User: The target is a C_GCAxxG_C_C family protein from Akkermansiaceae: MERIEQALATFRQKPLMYNCAQTVCAAFGREDLVESMASCGGGRAPEGTCGALYGAMQVMPEKSAALLAAFVAANGASTCRELKGCNRVPCQECVRRAASILVELGA
The starting antibody Fv is: VH: QVQLQQSGPELVRPGVSVKISCKGSGYTKELILDHWVKQSHAESLEWIGVIWPSLGLINYNQKFKDKATMTVDISSSTAYLELARLTSEDSAIYYCARYQLGDELYIYWGQGTLVTVSS VL: DIVMTQTPKFLLVSAGDKVTITCKASQSFSKWLTWYQQKPGQSPKLLIYYASKRATGVPDRFTGSGYGTDFTFTISTVQAEDLAVYFCQQLSSQPYTFGGGTKVEIK

Computed backbone of the complex, before any changes:
């Protein structure tokens, strides 16, 4: 819960201006991943994956299938194009859901 | 077999409602999501919706939003599917499928509940 | 909705033959594609998830592959007990649509 609130508070905030993937990684103590996630915002993650979901997959790569299944169950899709288009899920909500799923998986 | 136990077959008149139950071993620490699926005939499977009890989330296939209501009683580990204002088009086998998300994905299926709507 | 076009609809094969089933999506999605086996009178059983990952306890003769819009399911050496209808289902974008099924019969 507190990590989710911290993630939401830091998402796109000065001075760091973290994208979705960076925010999730940082919120879970993975500062080592933050630099590599810089190119994964705005639909630029592999296969157009939502950056928040992609970041969560880097935090717990052994649980990527579970993360994907749970994220799509909650948000309806896994790509930025789908989430912002037909499903109309804002980026902040994607961060909240990805972080929530990580907490439930024991991260 | 560790499976979900669904309520028995229903033979009902048009216009009434039916409520199908699906009981399993429990909603524990792991992520557990329940899906409902309609099988109208051997090669016609349709996803009805998913319910995620621990986060209180419910998403329906829009096709079924006015037909189906999914609920869960966490204390009894039982999911429910209610079908309203039944017509002959609703005659089918209805399955619950419980996704257990962990190190690996497990999907447990109920045995199916036959719903027959007769005039 | 993503339409899943599954081919062929029917296969009559001999024990020992290779079975190949394809599902083609009407639009690209992430990798979350599942394959199910439904034997006569039974509920579906998960064989493959995440396009290529075998579910626990599923024999090695069952494999899956693919990405984007083209997915393939293979039984390398079909056995008598493999008589079933096989379905794909995409779990990447709601509604989670199924292919039309492939009935496999053994001579």
């Amino acid at each position: 819960m507190e990590r989710i609130e911290q993630a939401l508070a830091t998402f796109r905030q000065k001075p760091l201006m973290y994208n979705c993937a960076q925010t999730v990684c940082a919120a879970f103590g993975r500062e080592d991943l933050v630099e590599s996630m810089a190119s994964c915002g705005g639909g630029r993650a592999p296969e157009g994956t939502c950056g928040a979901l992609y970041g969560a997959m880097q935090v717990m790569p052994e649980k990527s299938a579970a993360l994907l299944a749970a994220f799509v169950a909650a948000n309806g899709a896994s790509t930025c194009r789908e989430l912002k288009g037909c499903n109309r899920v804002p980026c902040q909500e994607c961060v909240r859901r990805a972080a929530s799923i990580l907490v439930e998986l024991g991260a | 077999q560790v499976q979900l136990q669904q309520s028995g077959p229903e033979l009902v008149r048009p216009g009434v409602s039916v409520k199908i139950s699906c009981k399993g071993s429990g909603y524990t620490k792991e992520l557990i999501l329940d899906h409902w699926v309609k099988q109208s005939h051997a090669e016609s499977l349709e996803w009805i919706g998913v319910i995620w009890p621990s986060l209180g989330l419910i998403n329906y296939n829009q096709k079924f939003k006015d037909k189906a209501t999914m609920t869960v009683d966490i204390s009894s580990s039982t999911a429910y599917l209610e079908l309203a204002r039944l017509t002959s088009e609703d005659s089918a086998i209805y399955y619950c499928a419980r996704y257990q998300l962990g190190d690996e994905l497990y999907i447990y299926w109920g045995q199916g509940t036959l719903v027959t709507v007769s005039s | 909705d993503i339409v899943m076009t599954q081919t062929p609809k029917f296969l009559l094969v001999s024990a020992g033959d290779k079975v190949t089933i394809t599902c083609k999506a009407s639009q690209s999605f992430s990798k979350w594609l599942t394959w199910y086996q439904q034997k006569p009178g039974q509920s579906p059983k998960l064989l493959i998830y995440y396009a290529s990952k075998r579910a626990t306890g599923v024999p090695d003769r069952f494999t899956g592959s693919g990405y984007g819009t083209d997915f393939t399911f293979t039984i390398s050496t079909v056995q008598a007990e493999d008589l079933a209808v096989y379905f794909c289902q995409q779990l990447s974008s709601q509604p989670y649509t199924f292919g039309g099924g492939t009935k496999v019969e053994i001579k």
Where does it sit?

Expert: On an alanine-rich helical face running from Ala65 to Ala74, flanked by Glu47, Lys63, Glu82, Ile101, Glu104 and Leu105. All structures and outcomes here are computed, with no experiment behind them. Numbering is sequential along each chain. Antibody residues are marked VH or VL, and the rest are the target's.

User: The first round is VH Leu31→Gln/VL Ser93→Arg. The leucine rests against Glu104 and Leu105, and the serine hydrogen-bonds to Glu82. Would this make the binder better?

Expert: Probably not; it looks far worse, with no reliable pose predicted. Glutamine may give up useful nonpolar packing, but the two effects can't be separated.

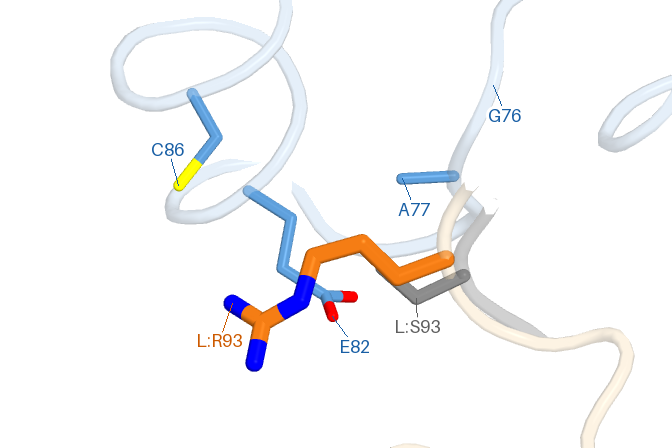
VL Ser93→Arg near Glu82 and Cys86, with the old side chain gray, the new one orange and target residues blue. These views use one predicted model apiece and draw its polar contacts as dashes; the text goes by what most predictions agree on, which may be fewer bonds.

User: VL Tyr49 packs against Ala65, while VL Tyr96 packs against Val72 and hydrogen-bonds to the Val72 and Ala73 backbone. Estimate the effect of VL Tyr49→Phe/VL Tyr96→Phe.

Expert: It likely maintains binding, so the start remains the running best. VL Phe96 keeps Val72 without the hydrogen bonds, VL Phe49 has no lasting contact, and VL Tyr50 leaves Leu68. Both hydroxyls seem dispensable.

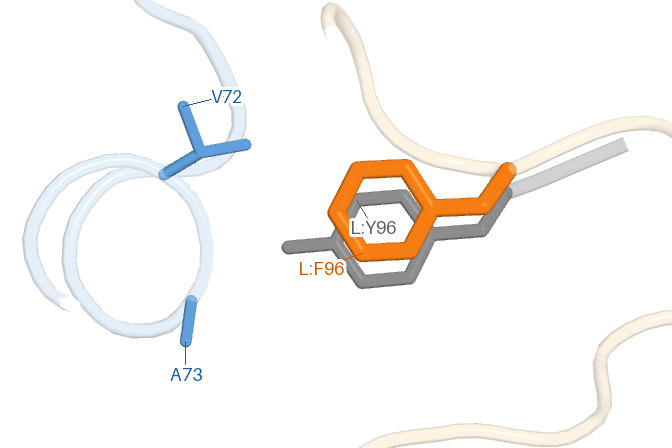
VL Tyr96→Phe beside Val72 and Ala73.

User: VH Asn59 hydrogen-bonds to the Ala73 backbone, and VH Leu101 covers Ala66 and Ala70. Where does VH Asn59→Asp/VH Leu101→Ser stand against the running best?

Expert: Far behind in the prediction, without a settled pose. Aspartate cannot donate a hydrogen bond to a backbone carbonyl, and serine covers little of the alanines. Either could be responsible.

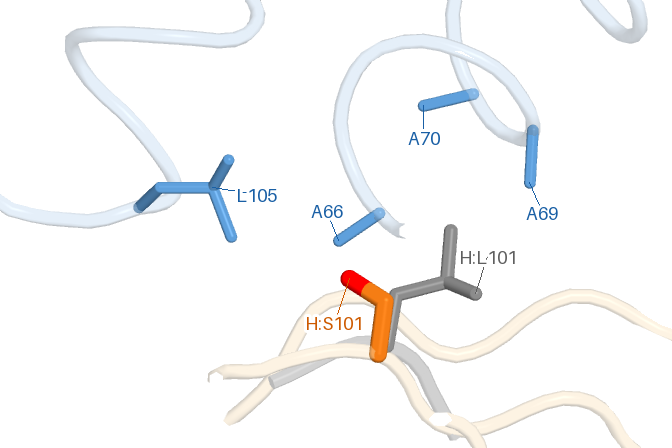
VH Leu101→Ser near Ala66, Ala69 and Ala70, with the variant laid onto the earlier design's pose.

User: VH Asp103 forms a salt bridge with Lys63. If VH Asp103→Gly were the only difference, would binding remain the same?

Expert: Yes, it is predicted to stay about the same, and the edit isn't kept. Glycine merely grazes Glu62 and Lys63. The bridge apparently adds little, as is common where water competes for the charges.

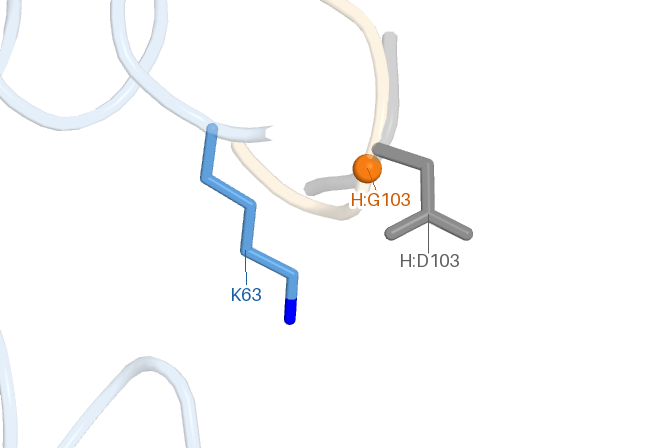
VH Asp103→Gly beside Lys63.

User: VH Leu33 just brushes Ala73. Is VH Leu33→Lys favourable?

Expert: No, it is predicted to be strongly unfavourable, and no dependable pose emerges. The likely cost is a charge placed against alanines, with nothing to compensate it.

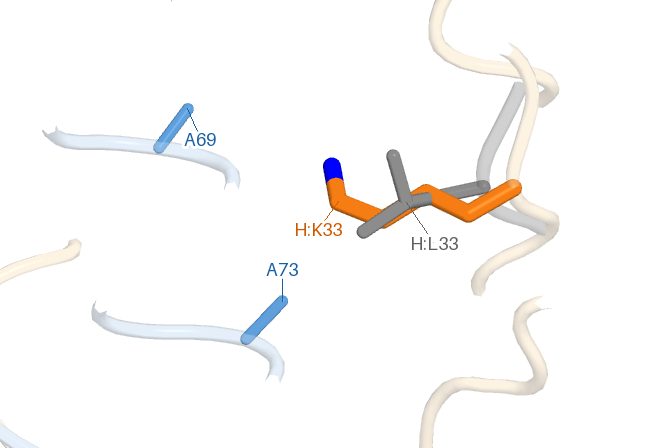
VH Leu33→Lys near Ala69 and Ala73, with the variant laid onto the earlier design's pose.

User: VL Trp32 lies across Ala65, Leu68 and Ala69. Can VL Trp32→Phe out-bind the running best?

Expert: No, the prediction is about a tie. Phenylalanine keeps Leu68 and Ala69, VL Tyr50 shifts from Leu68 to replace VL Tyr49 on Ala65, and VL Tyr96 loses its bond to Val72. A smaller ring seems adequate here.

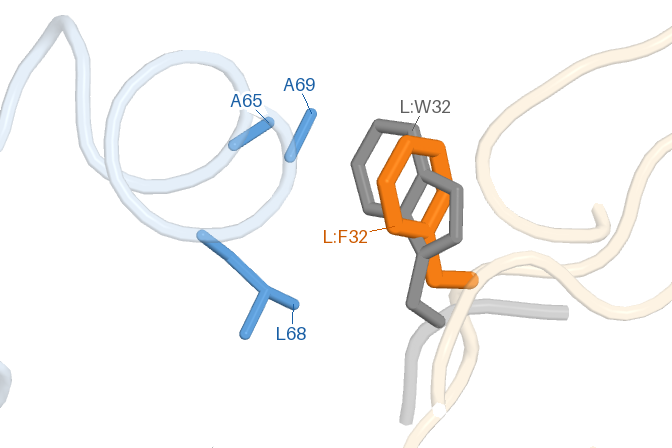
VL Trp32→Phe against Ala65, Leu68 and Ala69.

User: Back to the leucine on Glu104 and Leu105 and the serine bonded to Glu82. Would VH Leu31→Phe/VL Ser93→Tyr make the binder better?

Expert: Probably not; it looks far worse, and the modelled pose becomes uncertain. One of the rings may fit poorly, but this pair doesn't reveal which.

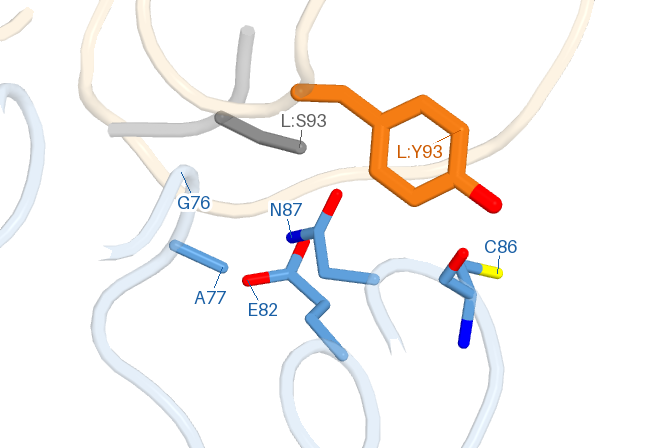
VL Ser93→Tyr near Glu82, Cys86 and Asn87.

User: VH Asn59 bonds to the Ala73 backbone, and VL Ser30 skims Glu47. Estimate the effect of VH Asn59→Phe/VL Ser30→Tyr.

Expert: It likely impairs binding greatly, leaving no credible pose. Both replacements of VH Asn59 remove its hydrogen-bond donor, which suggests that bond matters, though each comes with a second edit.

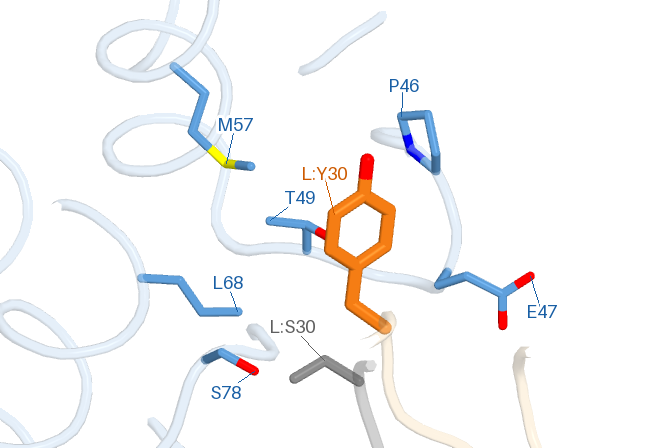
VL Ser30→Tyr near Pro46, Glu47 and Leu68.

User: VH Leu105 has no consistent target contact. Where does VH Leu105→Phe stand?

Expert: Ahead in the prediction, so it becomes the running best. The ring only grazes Ala69, but the VH Gly102 backbone now bonds to Lys63 and VL Tyr50 packs against Ala65. The benefit may be indirect, through settling the CDR-H3 loop.

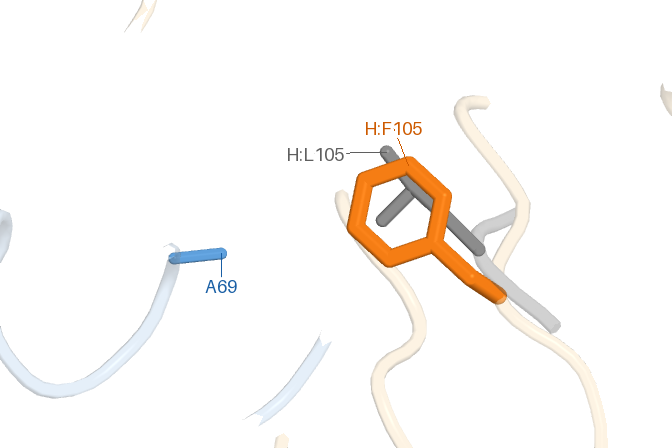
VH Leu105→Phe near Ala69.

User: VH Leu33 now packs against Ala73. If VH Leu33→Lys were the only difference from this running best, would binding remain the same?

Expert: No, it is predicted to fall sharply, again with no trustworthy pose. The same result on two backgrounds suggests this nonpolar spot cannot accommodate lysine's charge.

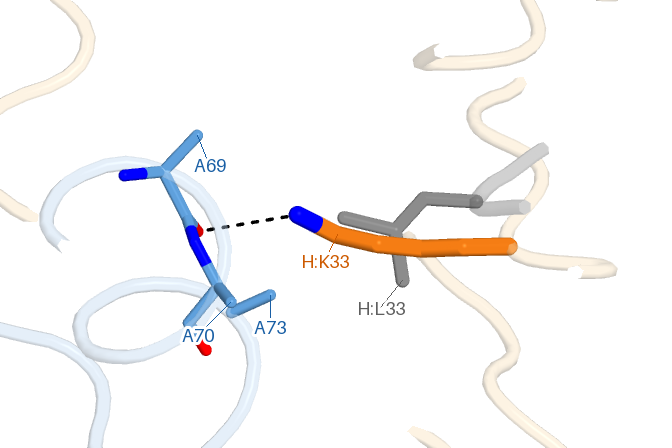
VH Leu33→Lys near Ala69, Ala70 and Ala73.

User: VH Leu101 now covers Ala66, Ala69 and Ala70, and VL Tyr50 meets Ser64 and Ala65. Is VH Leu101→Phe/VL Tyr50→Phe favourable?

Expert: No, it is expected to be very unfavourable, and the pose is unresolved. A rigid ring may fit the helix less well than leucine, although the missing tyrosine hydroxyl could also matter.

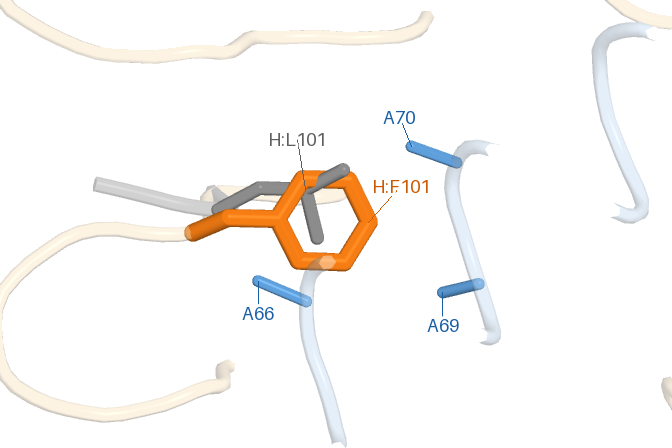
VH Leu101→Phe near Ala66, Ala69 and Ala70.

User: VH Leu31 rests on Glu104, and VH Tyr99 makes no stable contact. Can VH Leu31→Phe/VH Tyr99→Trp out-bind the running best?

Expert: Yes, it is predicted to, and both edits carry forward. VH Phe31 keeps Glu104 and VH Trp99 reaches Ala69. VH Ser54 gains a hydrogen bond to Glu104, and VL Trp32 one to the Ala65 backbone. The VH Leu101–Ala70, VH Gly102–Lys63 and VL Ser30–Glu47 contacts go.

The larger indole plausibly fills space over the alanines, though neither edit is isolated. With VH Phe31 accommodated here, VL Tyr93 becomes the likelier culprit in round seven.

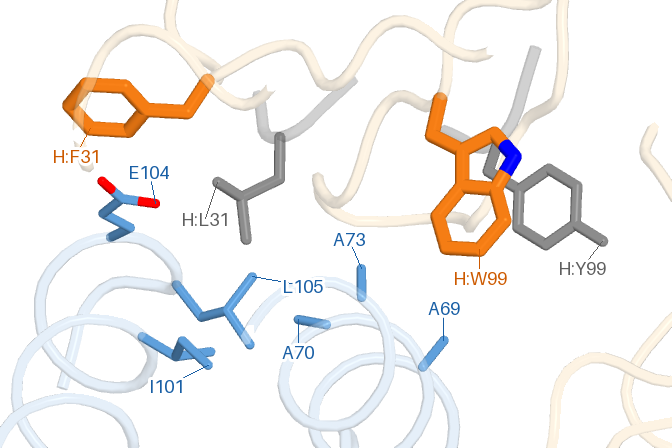
VH Leu31→Phe/VH Tyr99→Trp with Ala69, Ala73, Glu104 and Leu105.

User: VH Leu57 packs against Ala74, and VH Gly102 lightly touches Lys63. Would VH Leu57→Val/VH Gly102→Lys make the binder better?

Expert: Probably, yes; the prediction makes it the new running best. Valine keeps Ala74, and lysine only brushes Glu104 and Leu105. VH Trp99 adds Ala73, VH Leu101 regains Ala70, and the VH Asp103 backbone bonds to Lys63, while VH Ser54 releases Glu104. Closer seating on the helix may explain the gain, but neither edit can claim it alone.

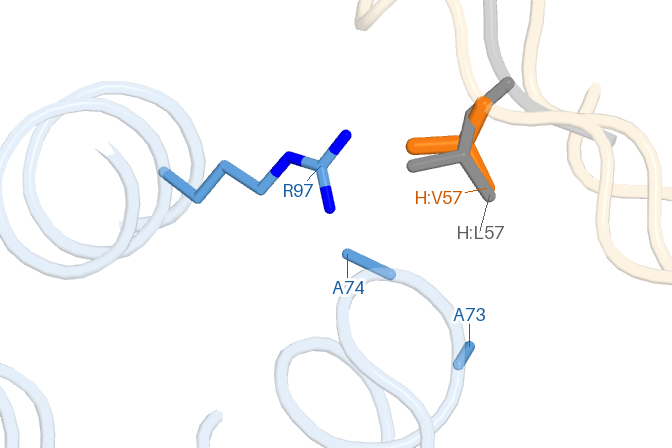
VH Leu57→Val near Ala73, Ala74 and Arg97.

User: VL Ser92 skims Val72, Gly76 and Ala77. Estimate the effect of VL Ser92→Gly.

Expert: It likely maintains binding and isn't adopted. Glycine still grazes Val72 and Ala77, while Glu104 trades VH Phe31 packing for a bond to VH Ser54. The side chain at VL 92 seems to contribute little.

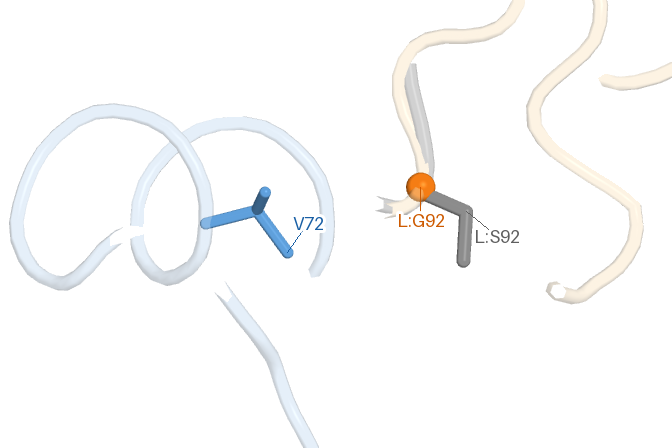
VL Ser92→Gly beside Val72.

User: VL Ser93 bonds to Glu82, and VL Tyr96 packs against Val72 and bonds to the Ala73 backbone. Where does VL Ser93→Arg/VL Tyr96→Phe stand?

Expert: About level in the prediction, so the running best stays. Arginine forms a salt bridge with Glu82, VL Phe96 packs against Val72 and Ala73, and VH Phe105 meets Ala66. Arginine's acceptance casts suspicion on VH Gln31 in round one, although the background differs.

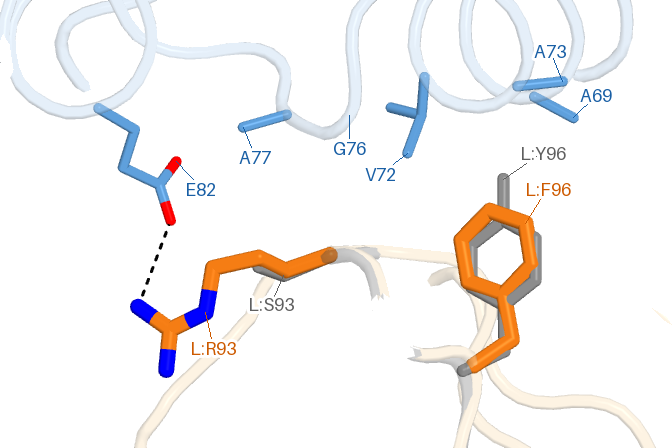
VL Ser93→Arg/VL Tyr96→Phe with Val72, Ala73 and Glu82.

User: VH Lys102 brushes Glu104 and Leu105, and VL Ser92 skims Val72, Gly76 and Ala77. With only VH Lys102→Ser/VL Ser92→Gly changed, would binding remain the same?

Expert: Yes, roughly, in the prediction, and neither is kept. VH Ser102 grazes Lys63 and Leu105, and VL Gly92 grazes Val72, Ala77 and Ser78. The VH Ser54–Glu104 bond returns as the VH Asp103–Lys63 bond goes. The lysine's charge therefore seems unnecessary.

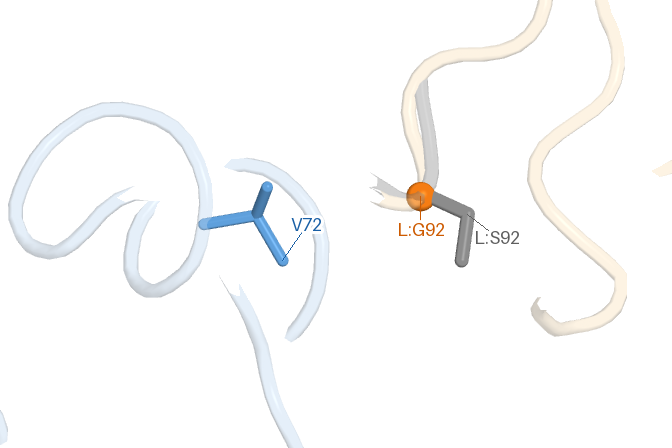
VL Ser92→Gly next to Val72.

User: VH Leu101 packs against Ala70. VL Trp32 covers Ala65, Leu68 and Ala69 and bonds to the Ala65 backbone. Is VH Leu101→His/VL Trp32→Phe favourable?

Expert: No, it is predicted to be unfavourable. Histidine shifts to Lys63 and Ala66, and VL Phe32 keeps the packing without the bond. VH Phe31 moves from Glu104 to Ala70 and Leu105, VH Ser54 bonds to Glu104, and VH Trp52 and VH Asn59 both lose Ala74.

VL Phe32 is tolerated alone in round six, so the polar histidine is the likelier cause, though the tryptophan now has a hydrogen bond to lose.

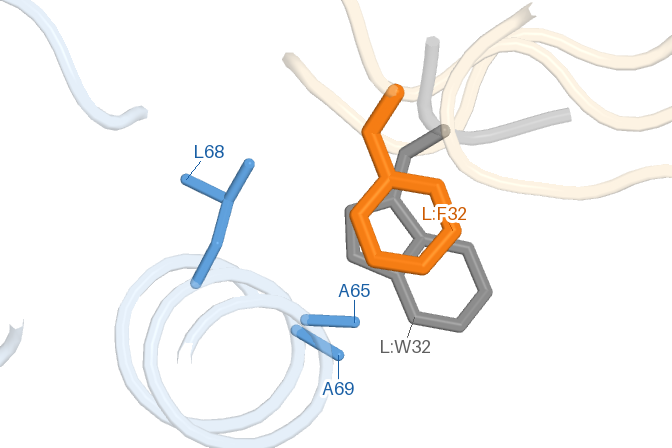
VL Trp32→Phe beside Ala65, Leu68 and Ala69.

User: Which design is best overall?

Expert: The one from round thirteen: VH: QVQLQQSGPELVRPGVSVKISCKGSGYTKEFILDHWVKQSHAESLEWIGVIWPSLGVINYNQKFKDKATMTVDISSSTAYLELARLTSEDSAIYYCARWQLKDEFYIYWGQGTLVTVSS VL: DIVMTQTPKFLLVSAGDKVTITCKASQSFSKWLTWYQQKPGQSPKLLIYYASKRATGVPDRFTGSGYGTDFTFTISTVQAEDLAVYFCQQLSSQPYTFGGGTKVEIK
It carries VH Leu31→Phe/Leu57→Val/Tyr99→Trp/Gly102→Lys/Leu105→Phe, with VL unchanged. It is predicted to bind far better than the start, with moderate confidence in the interface.

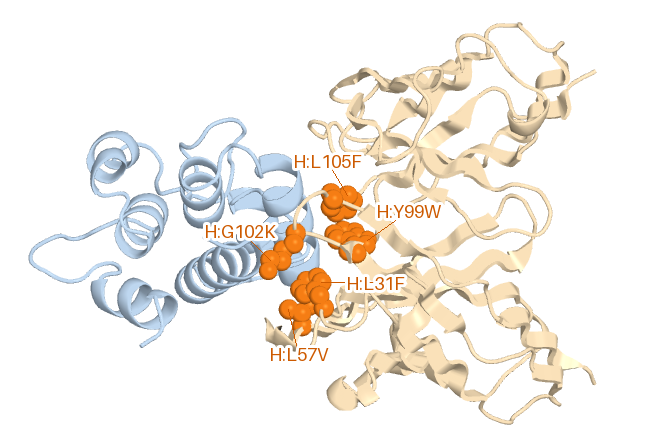
The whole final complex, with the target pale blue, the binder pale orange and side chains that differ from the start as orange spheres.

User: What does this target want from a binder?

Expert: The predictions favour nonpolar cover over the helix from Ala65 to Ala74. Aromatic rings supply much of it at VH Trp52, VH Trp99, VL Trp32, VL Tyr50 and VL Tyr96, with aliphatic side chains at VH 33, 57 and 101. Phenylalanine suits VH 105, at the margin of the contact, and is accommodated at VH 31, against Glu104.

They also favour keeping the amides of VH Asn59 and VL Gln94, which hydrogen-bond to the backbone around Ala73, though neither is tested alone and VL Gln94 is never varied. Salt bridges to Lys63 or Glu82 bring no evident gain, and VL 92, VH 102 and the VL Tyr96 hydroxyl look forgiving.

The clearest thing to avoid is lysine at VH 33. On weaker evidence from paired edits, the predictions also disfavour replacing VH Asn59 or VH Leu101, or introducing glutamine at VH 31 or tyrosine at VL 93.